Biochemist: Which surface of the target does this minibinder cover? The target is the ribonuclease P protein component from an unclassified Elusimicrobiota organism.

Target sequence: MKKFAFSRTARLRLKKDFEAVFAEARKTITSDLVMWHSGGDAEKKIGLMVSKKTGGAVQRNRLKRLLREAFRLSKDELKGSARLIIYPKAGCAIKNLAQARTALDTIWHKARLKK

Starting binder, 64 residues: NEQEFLYLIALNTAVDFDDELSPENRRIAEEAIDKAHEYFEPDGTVTLEEFEEAVDIIEAILAQ

Backbone model:
Amino acid sequence: MKKFAFSRTARLRLKKDFEAVFAEARKTITSDLVMWHSGGDAEKKIGLMVSKKTGGAVQRNRLKRLLREAFRLSKDELKGSARLIIYPKAGCAIKNLAQARTALDTIWHKARLKK
Amino acid sequence: NEQEFLYLIALNTAVDFDDELSPENRRIAEEAIDKAHEYFEPDGTVTLEEFEEAVDIIEAILAQ
């Protein structure tokens, strides 16, 4: 009973925290990526999902890892705080870390998020 | 709607980063994520009720 009540409270907090951050998110699209971004958090963070239409499980997990690593290496180039959601498009051409970093640089520049 | 889609991506990210999930709970959460994602497909057959049930499963797993 306490565990169930605690679980519901935690679920409500997660959704409320999300809604506060992304209520006025801005959307940017490039050839490889769709991105939503919002400010208001001190830590720069990235949310990711890769559609099953992008490829098999191995390919999708590799794309997630490439984008996470590219983000880790490049996030200090972003202005201020930023919460990001990245969704690769079905025709995404990213195959290696350099391409992932270039794709992030391109969409961040388009969104005017670069220092 | 777009807010629901973004929330699903946040849930997926939380599952991906949760190193304490049991293998079974991870599998269940990932299946629920796939089901919820199909709700947003143009040719998908997932109903709103099925989407909401899938989200409830994911949230329950993340909350323990």

Structural biologist: The binder's first helix lies across a hydrophobic patch formed by target Phe18, Trp36, Met49, Ile85 and Tyr87, bordered by lysines and arginines. All structures and binding outcomes here come from computation, not measurement.

Biochemist: Call the best design so far the template. Does p.Asp16Phe cost us any binding?

Structural biologist: Yes, predicted binding falls. Binder Asp16 forms salt bridges with target Lys64 and Arg68. Phenylalanine rests against both, and against target Leu48, but cannot pair with a charge. The added packing apparently fails to compensate.

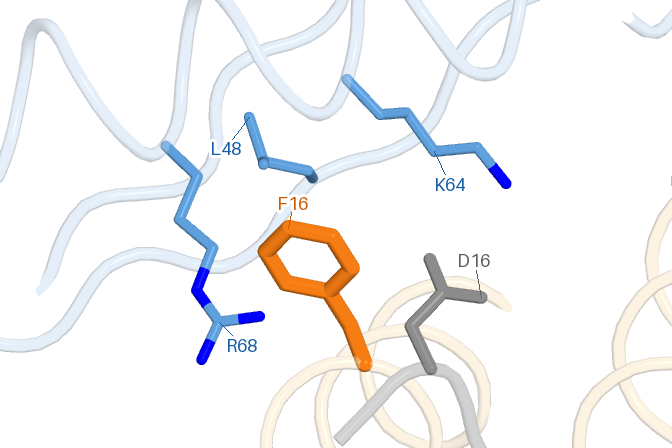
The p.Asp16Phe swap, with the old side chain gray, the new one orange, and target Leu48, Lys64 and Arg68 blue. These views use one predicted model apiece and draw its polar contacts as dashes; the text goes by what most predictions agree on, which may be fewer bonds.

Biochemist: Where does p.Phe5Tyr/p.Glu59Ala land relative to the template?

Structural biologist: Far below it in the predictions. Binder Phe5 nestles against target Trp36, Met49 and Tyr87, while binder Glu59 meets target Arg11. This candidate cannot be placed reliably, and on its own it doesn't tell us which swap is responsible.

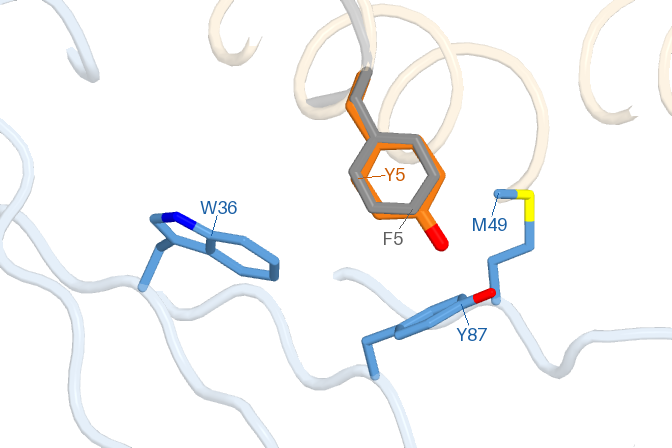
The p.Phe5Tyr swap overlaid on the earlier pose, with target Trp36, Met49 and Tyr87.

Biochemist: With p.Glu2Ser, would you call the binder stronger or weaker?

Structural biologist: Weaker, as modelled. Binder Glu2 pairs with target Lys27 and both touches and hydrogen-bonds to target Trp36. Serine, short and uncharged, keeps no lasting contact, and the binder shifts.

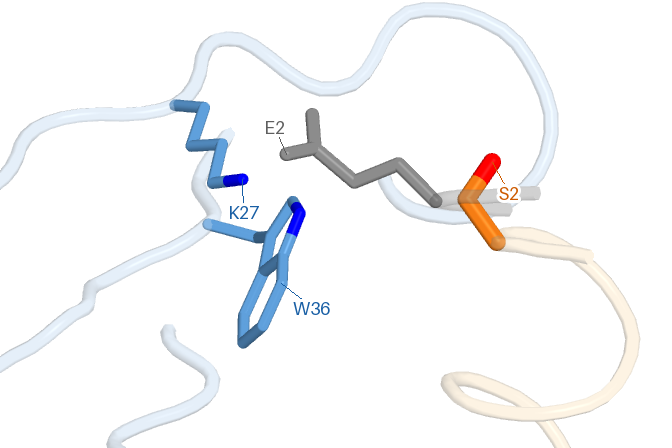
The p.Glu2Ser swap beside target Lys27 and Trp36.

Biochemist: Does p.Tyr7Trp cost us anything?

Structural biologist: No, it gains predicted binding and becomes the template. Both rings lie against target Lys15 and Phe18. The larger indole may cover that surface more fully, though the unchanged partners don't establish a reason.

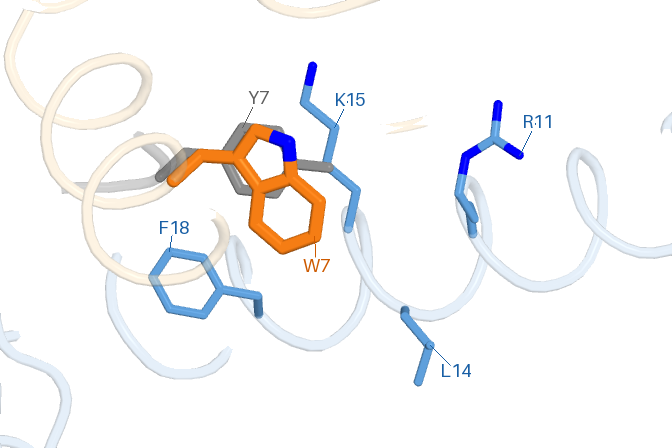
The p.Tyr7Trp swap with target Arg11, Leu14, Lys15 and Phe18.

Biochemist: Where does p.Asn12Glu land?

Structural biologist: Far below the template, with no dependable predicted placement. Binder Asn12 hydrogen-bonds to the backbone of target Leu48 and leans on target Met49. Glutamate is longer, charged and lacks the amide's hydrogen-bond donor, so it probably fits poorly against that backbone.

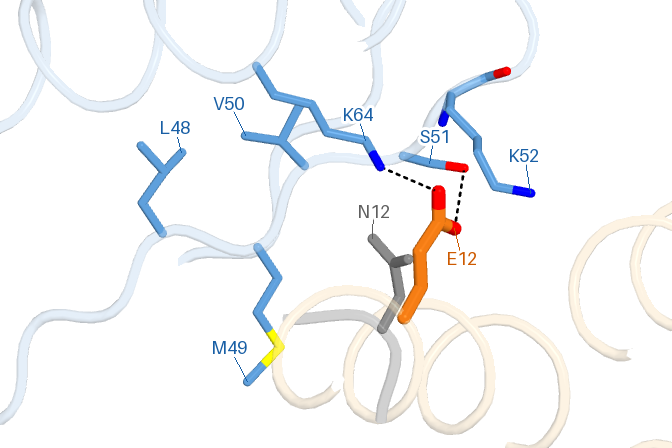
The p.Asn12Glu swap near target Leu48, Met49, Val50 and Lys64.

Biochemist: Would p.Asp16Glu make a stronger or weaker binder?

Structural biologist: Weaker, by prediction. The salt bridges to target Lys64 and Arg68 survive, although packing against that lysine goes. I infer that charge alone is insufficient and that aspartate's shorter reach fits better.

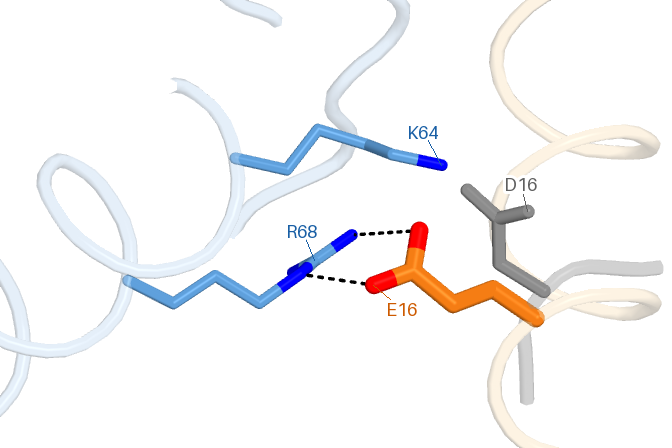
The p.Asp16Glu swap with target Lys64 and Arg68.

Biochemist: Is there any binding cost to p.Phe5Tyr/p.Glu41Asp?

Structural biologist: Yes, a large predicted one. The template sets Phe5 against target Trp36, Met49 and Tyr87, and its Glu41 pairs with target Lys53. The candidate has no trustworthy placement. Both candidates with tyrosine at position 5 share that problem, which casts suspicion on the added hydroxyl.

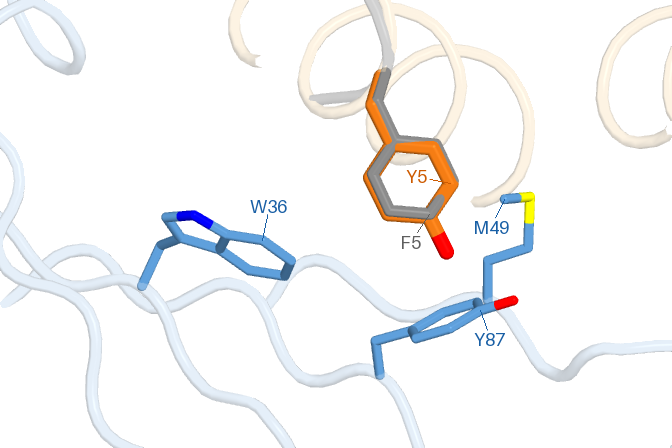
The p.Phe5Tyr swap superimposed on the earlier pose, beside target Trp36, Met49 and Tyr87.

Biochemist: Where does p.Glu41Asp alone land?

Structural biologist: Above the template in predicted binding, so it is carried forward with Trp7. This binder loop residue keeps its salt bridge to target Lys53, and the contacts don't explain the gain. The result does point to p.Phe5Tyr as the harmful swap in the previous pair.

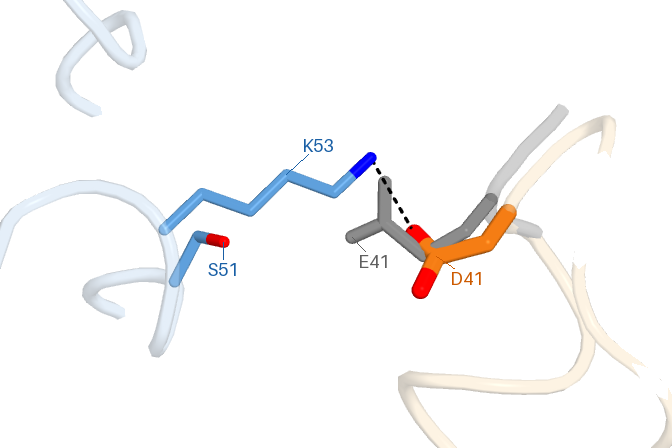
The p.Glu41Asp swap near target Ser51 and Lys53.

Biochemist: Stronger or weaker with p.Trp7Gln/p.Gln64Trp?

Structural biologist: Much weaker, as computed. Binder position 7 gives up its ring packing with target Lys15 and Phe18, and only grazes target Phe22. The binder's previously unengaged last residue now reaches target Arg11 and Lys15, and the pose moves. Losing one ring or adding the other could be responsible.

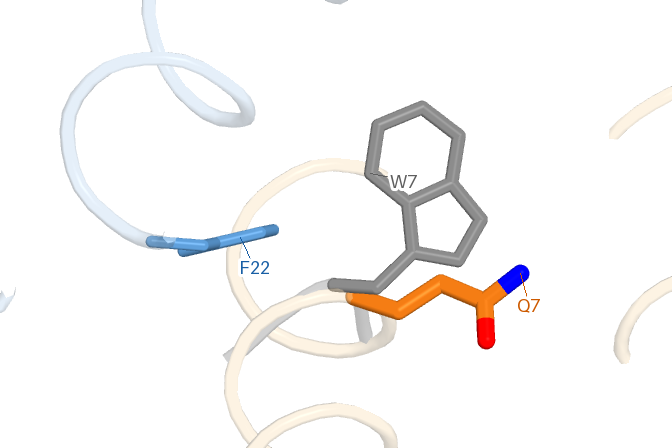
The p.Trp7Gln swap near target Phe22, with the old binder overlaid on the new pose.

Biochemist: Does p.Gln3Glu cost us binding?

Structural biologist: Yes, the expected loss is large. Binder Gln3 hydrogen-bonds to the backbone of target Phe22, whereas glutamate hardly reaches that residue, and the binder repositions. A carboxylate cannot donate a hydrogen bond, and nearby target Glu19 may repel it.

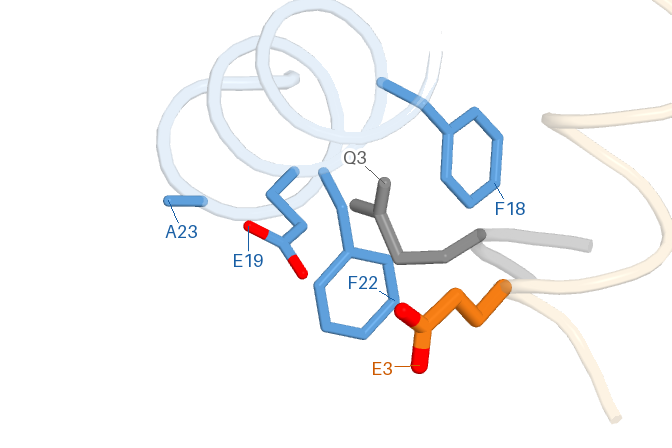
The p.Gln3Glu swap with target Phe18, Glu19, Phe22 and Ala23.

Biochemist: Where does p.Phe17Tyr stand against the template?

Structural biologist: On par in the predictions, so the template stays. Either ring lies along target Lys45 and Arg68. The hydroxyl adds a hydrogen bond to that arginine without evident benefit, perhaps because it merely replaces bonds to water.

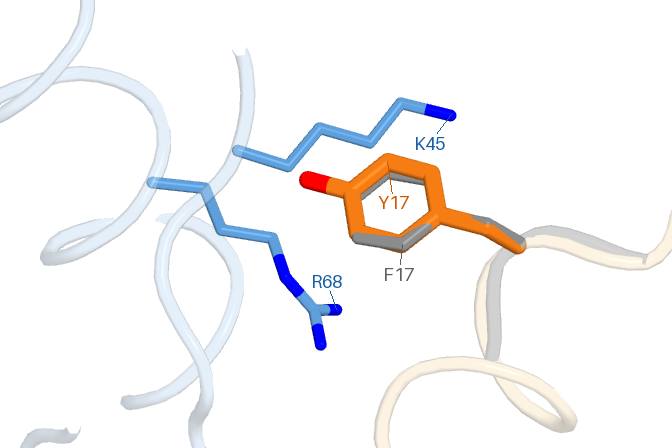
The p.Phe17Tyr swap beside target Lys45 and Arg68.

Biochemist: Would you call p.Ala14Gly stronger or weaker?

Structural biologist: Far weaker by prediction, and its placement is uncertain. Binder Ala14 has no consistent target partner in the template, so lost contacts offer no explanation. Glycine's flexibility may destabilize the first helix, which carries most of the interface.

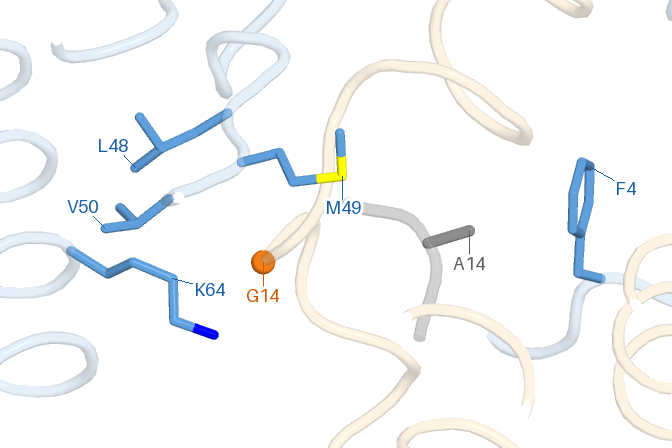
The p.Ala14Gly swap overlaid on the earlier pose, near target Phe4, Leu48, Met49 and Lys64.

Biochemist: Do we give up any binding with p.Leu62Pro?

Structural biologist: Yes, a great deal in the model. Binder Leu62 rests on target Phe4, while proline only brushes target Lys2 and Phe4. Binder Trp7 also loses target Phe18. Proline lacks a backbone amide hydrogen and may distort the third helix, disturbing contacts farther away.

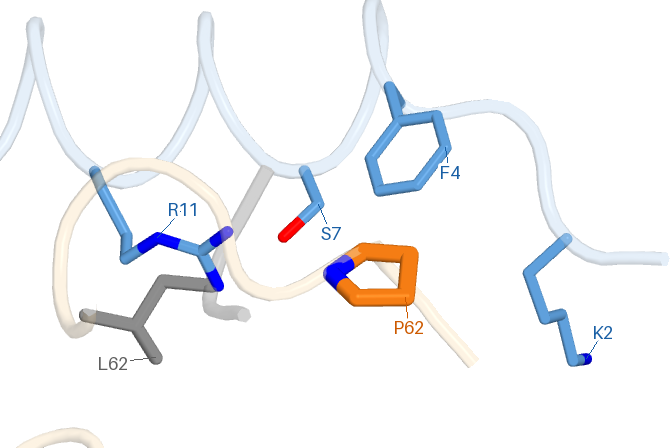
The p.Leu62Pro swap near target Lys2, Phe4, Ser7 and Arg11, with the old binder overlaid on the new pose.

Biochemist: Where does p.Leu6Lys land?

Structural biologist: Far below the template, as modelled. Binder Leu6 sits among target Phe18, Phe22, Trp36 and Ile85. Lysine holds none of them, the pose changes, and binder Glu2 loses its partners too. Burying a charge in so hydrophobic a pocket is probably too costly.

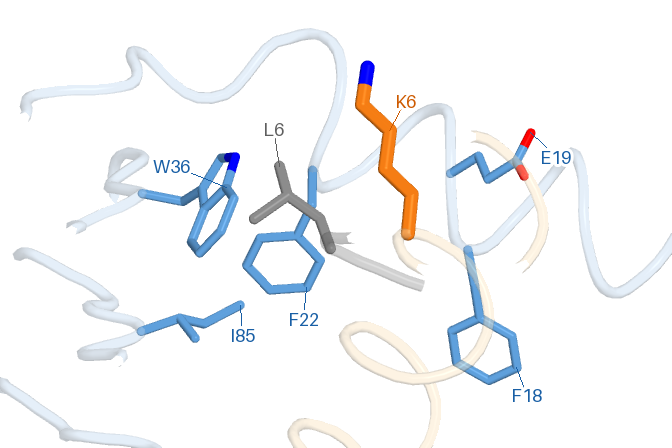
The p.Leu6Lys swap with target Phe18, Phe22, Trp36 and Ile85.

Biochemist: Is p.Asp16Glu/p.Asp41His stronger or weaker?

Structural biologist: Much weaker, the predictions say. Binder Glu16 still pairs with target Lys64 and Arg68, but binder position 41 trades its salt bridge with target Lys53 for a hydrogen bond to target Ser51. The first swap is unfavorable alone on an earlier template, and losing the charge pair may add to that.

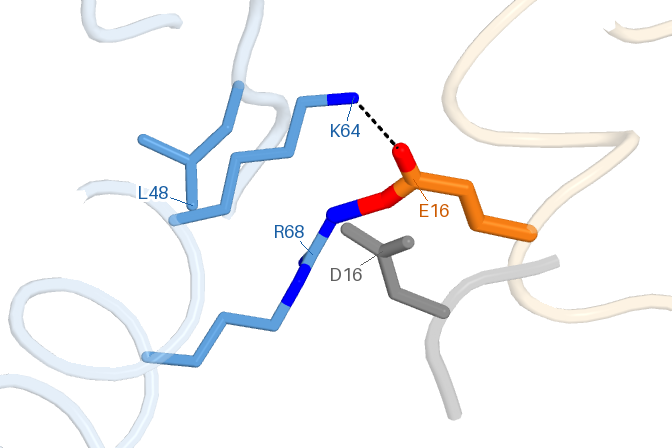
The p.Asp16Glu swap near target Leu48, Lys64 and Arg68.

Biochemist: Does p.Gln3Asn/p.Leu62Thr cost anything?

Structural biologist: Yes, predicted binding drops. The shorter asparagine loses the hydrogen bond to the backbone of target Phe22, and threonine lets go of target Phe4. Each swap removes a contact, so I can't divide the blame.

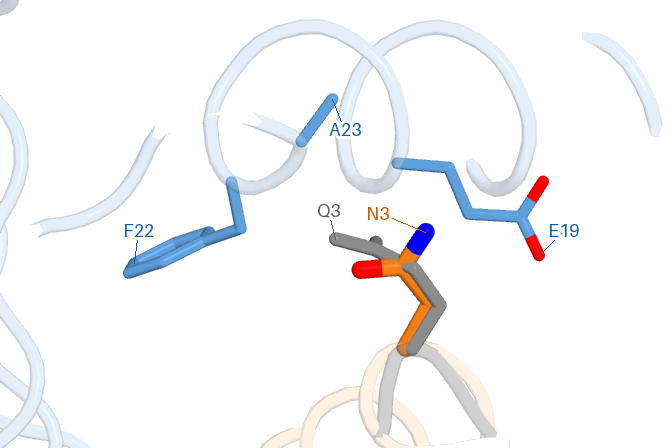
The p.Gln3Asn swap beside target Glu19, Phe22 and Ala23.

Biochemist: Where does p.Gln3Leu/p.Phe17Tyr land?

Structural biologist: Above the template by prediction, and both swaps are kept. Binder Leu3 exchanges the backbone hydrogen bond for packing across target Glu19, Phe22 and Ala23. Binder Tyr17 again hydrogen-bonds to target Arg68. Since that swap alone is about neutral, leucine probably drives the gain by covering nonpolar surface on the target helix, though the two could cooperate.

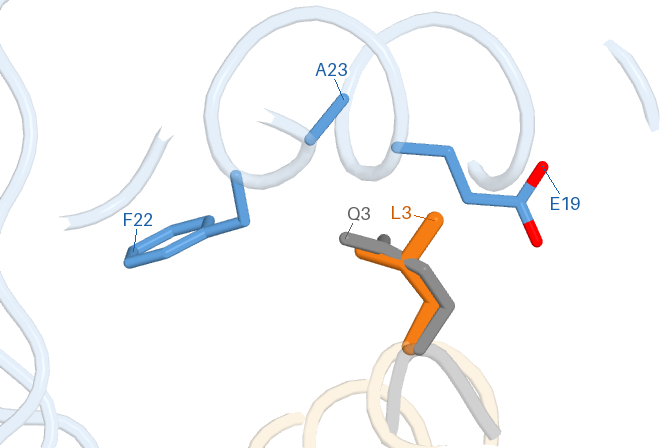
The p.Gln3Leu swap beside target Glu19, Phe22 and Ala23.

Biochemist: Would p.Gly44Ser be stronger or weaker?

Structural biologist: Neither; predicted binding is comparable, and the template stays. Neither residue engages the target from this binder loop.

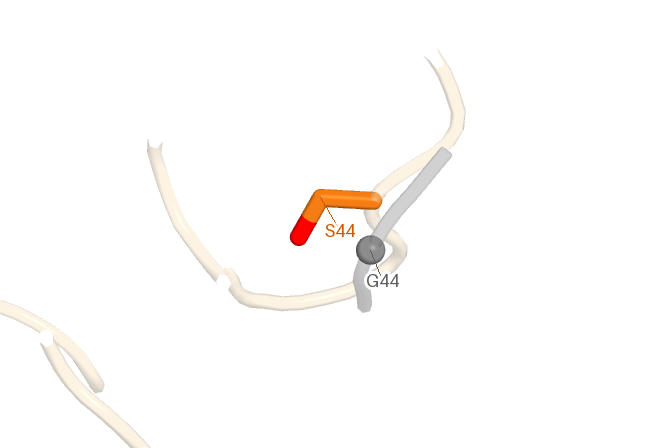
The p.Gly44Ser swap, with no target residue close enough to show.

Biochemist: Which design comes out best overall?

Structural biologist: The one carrying p.Gln3Leu/p.Tyr7Trp/p.Phe17Tyr/p.Glu41Asp. Its predicted binding is far better than the starting design's, and its interface is modelled with confidence.

Final sequence: NELEFLWLIALNTAVDYDDELSPENRRIAEEAIDKAHEYFDPDGTVTLEEFEEAVDIIEAILAQ

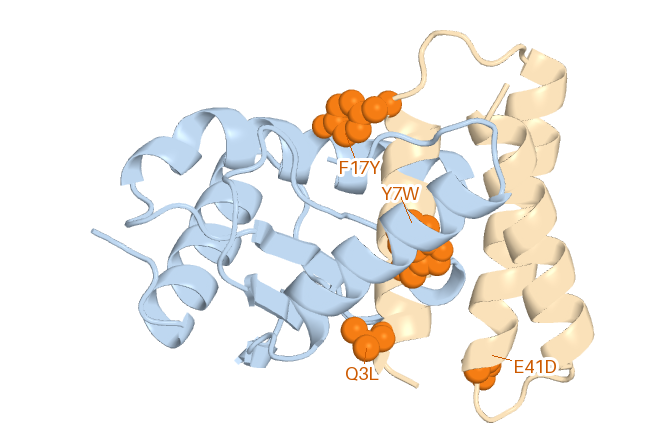
The whole final complex, with the target pale blue, the binder pale orange and the changed side chains as orange spheres.

Biochemist: So what does this target want from a binder?

Structural biologist: The predictions favor a helix with a hydrophobic face. Binder Phe5, Leu6 and Ile9 cover the patch around target Trp36, Met49 and Ile85, while binder Leu3 and Trp7 extend the cover over target Phe22 and Phe18. Binder Asn12 and Thr13 hydrogen-bond to the backbone of target Leu48, and binder Leu62 meets target Phe4. The roles of binder Ile9 and Thr13 rest on contacts alone, as does that of binder His37 against target Tyr87.

Around the rim, they favor acids of particular lengths: glutamate at binder position 2 for target Lys27, aspartate at 16 for target Lys64 and Arg68, and aspartate at 41 for target Lys53. Phenylalanine or tyrosine serves at 17.

On the binder, they argue against an acid at 3 or 12, lysine at 6, probably a hydroxyl on the ring at 5, and helix breakers such as glycine at 14 or proline at 62.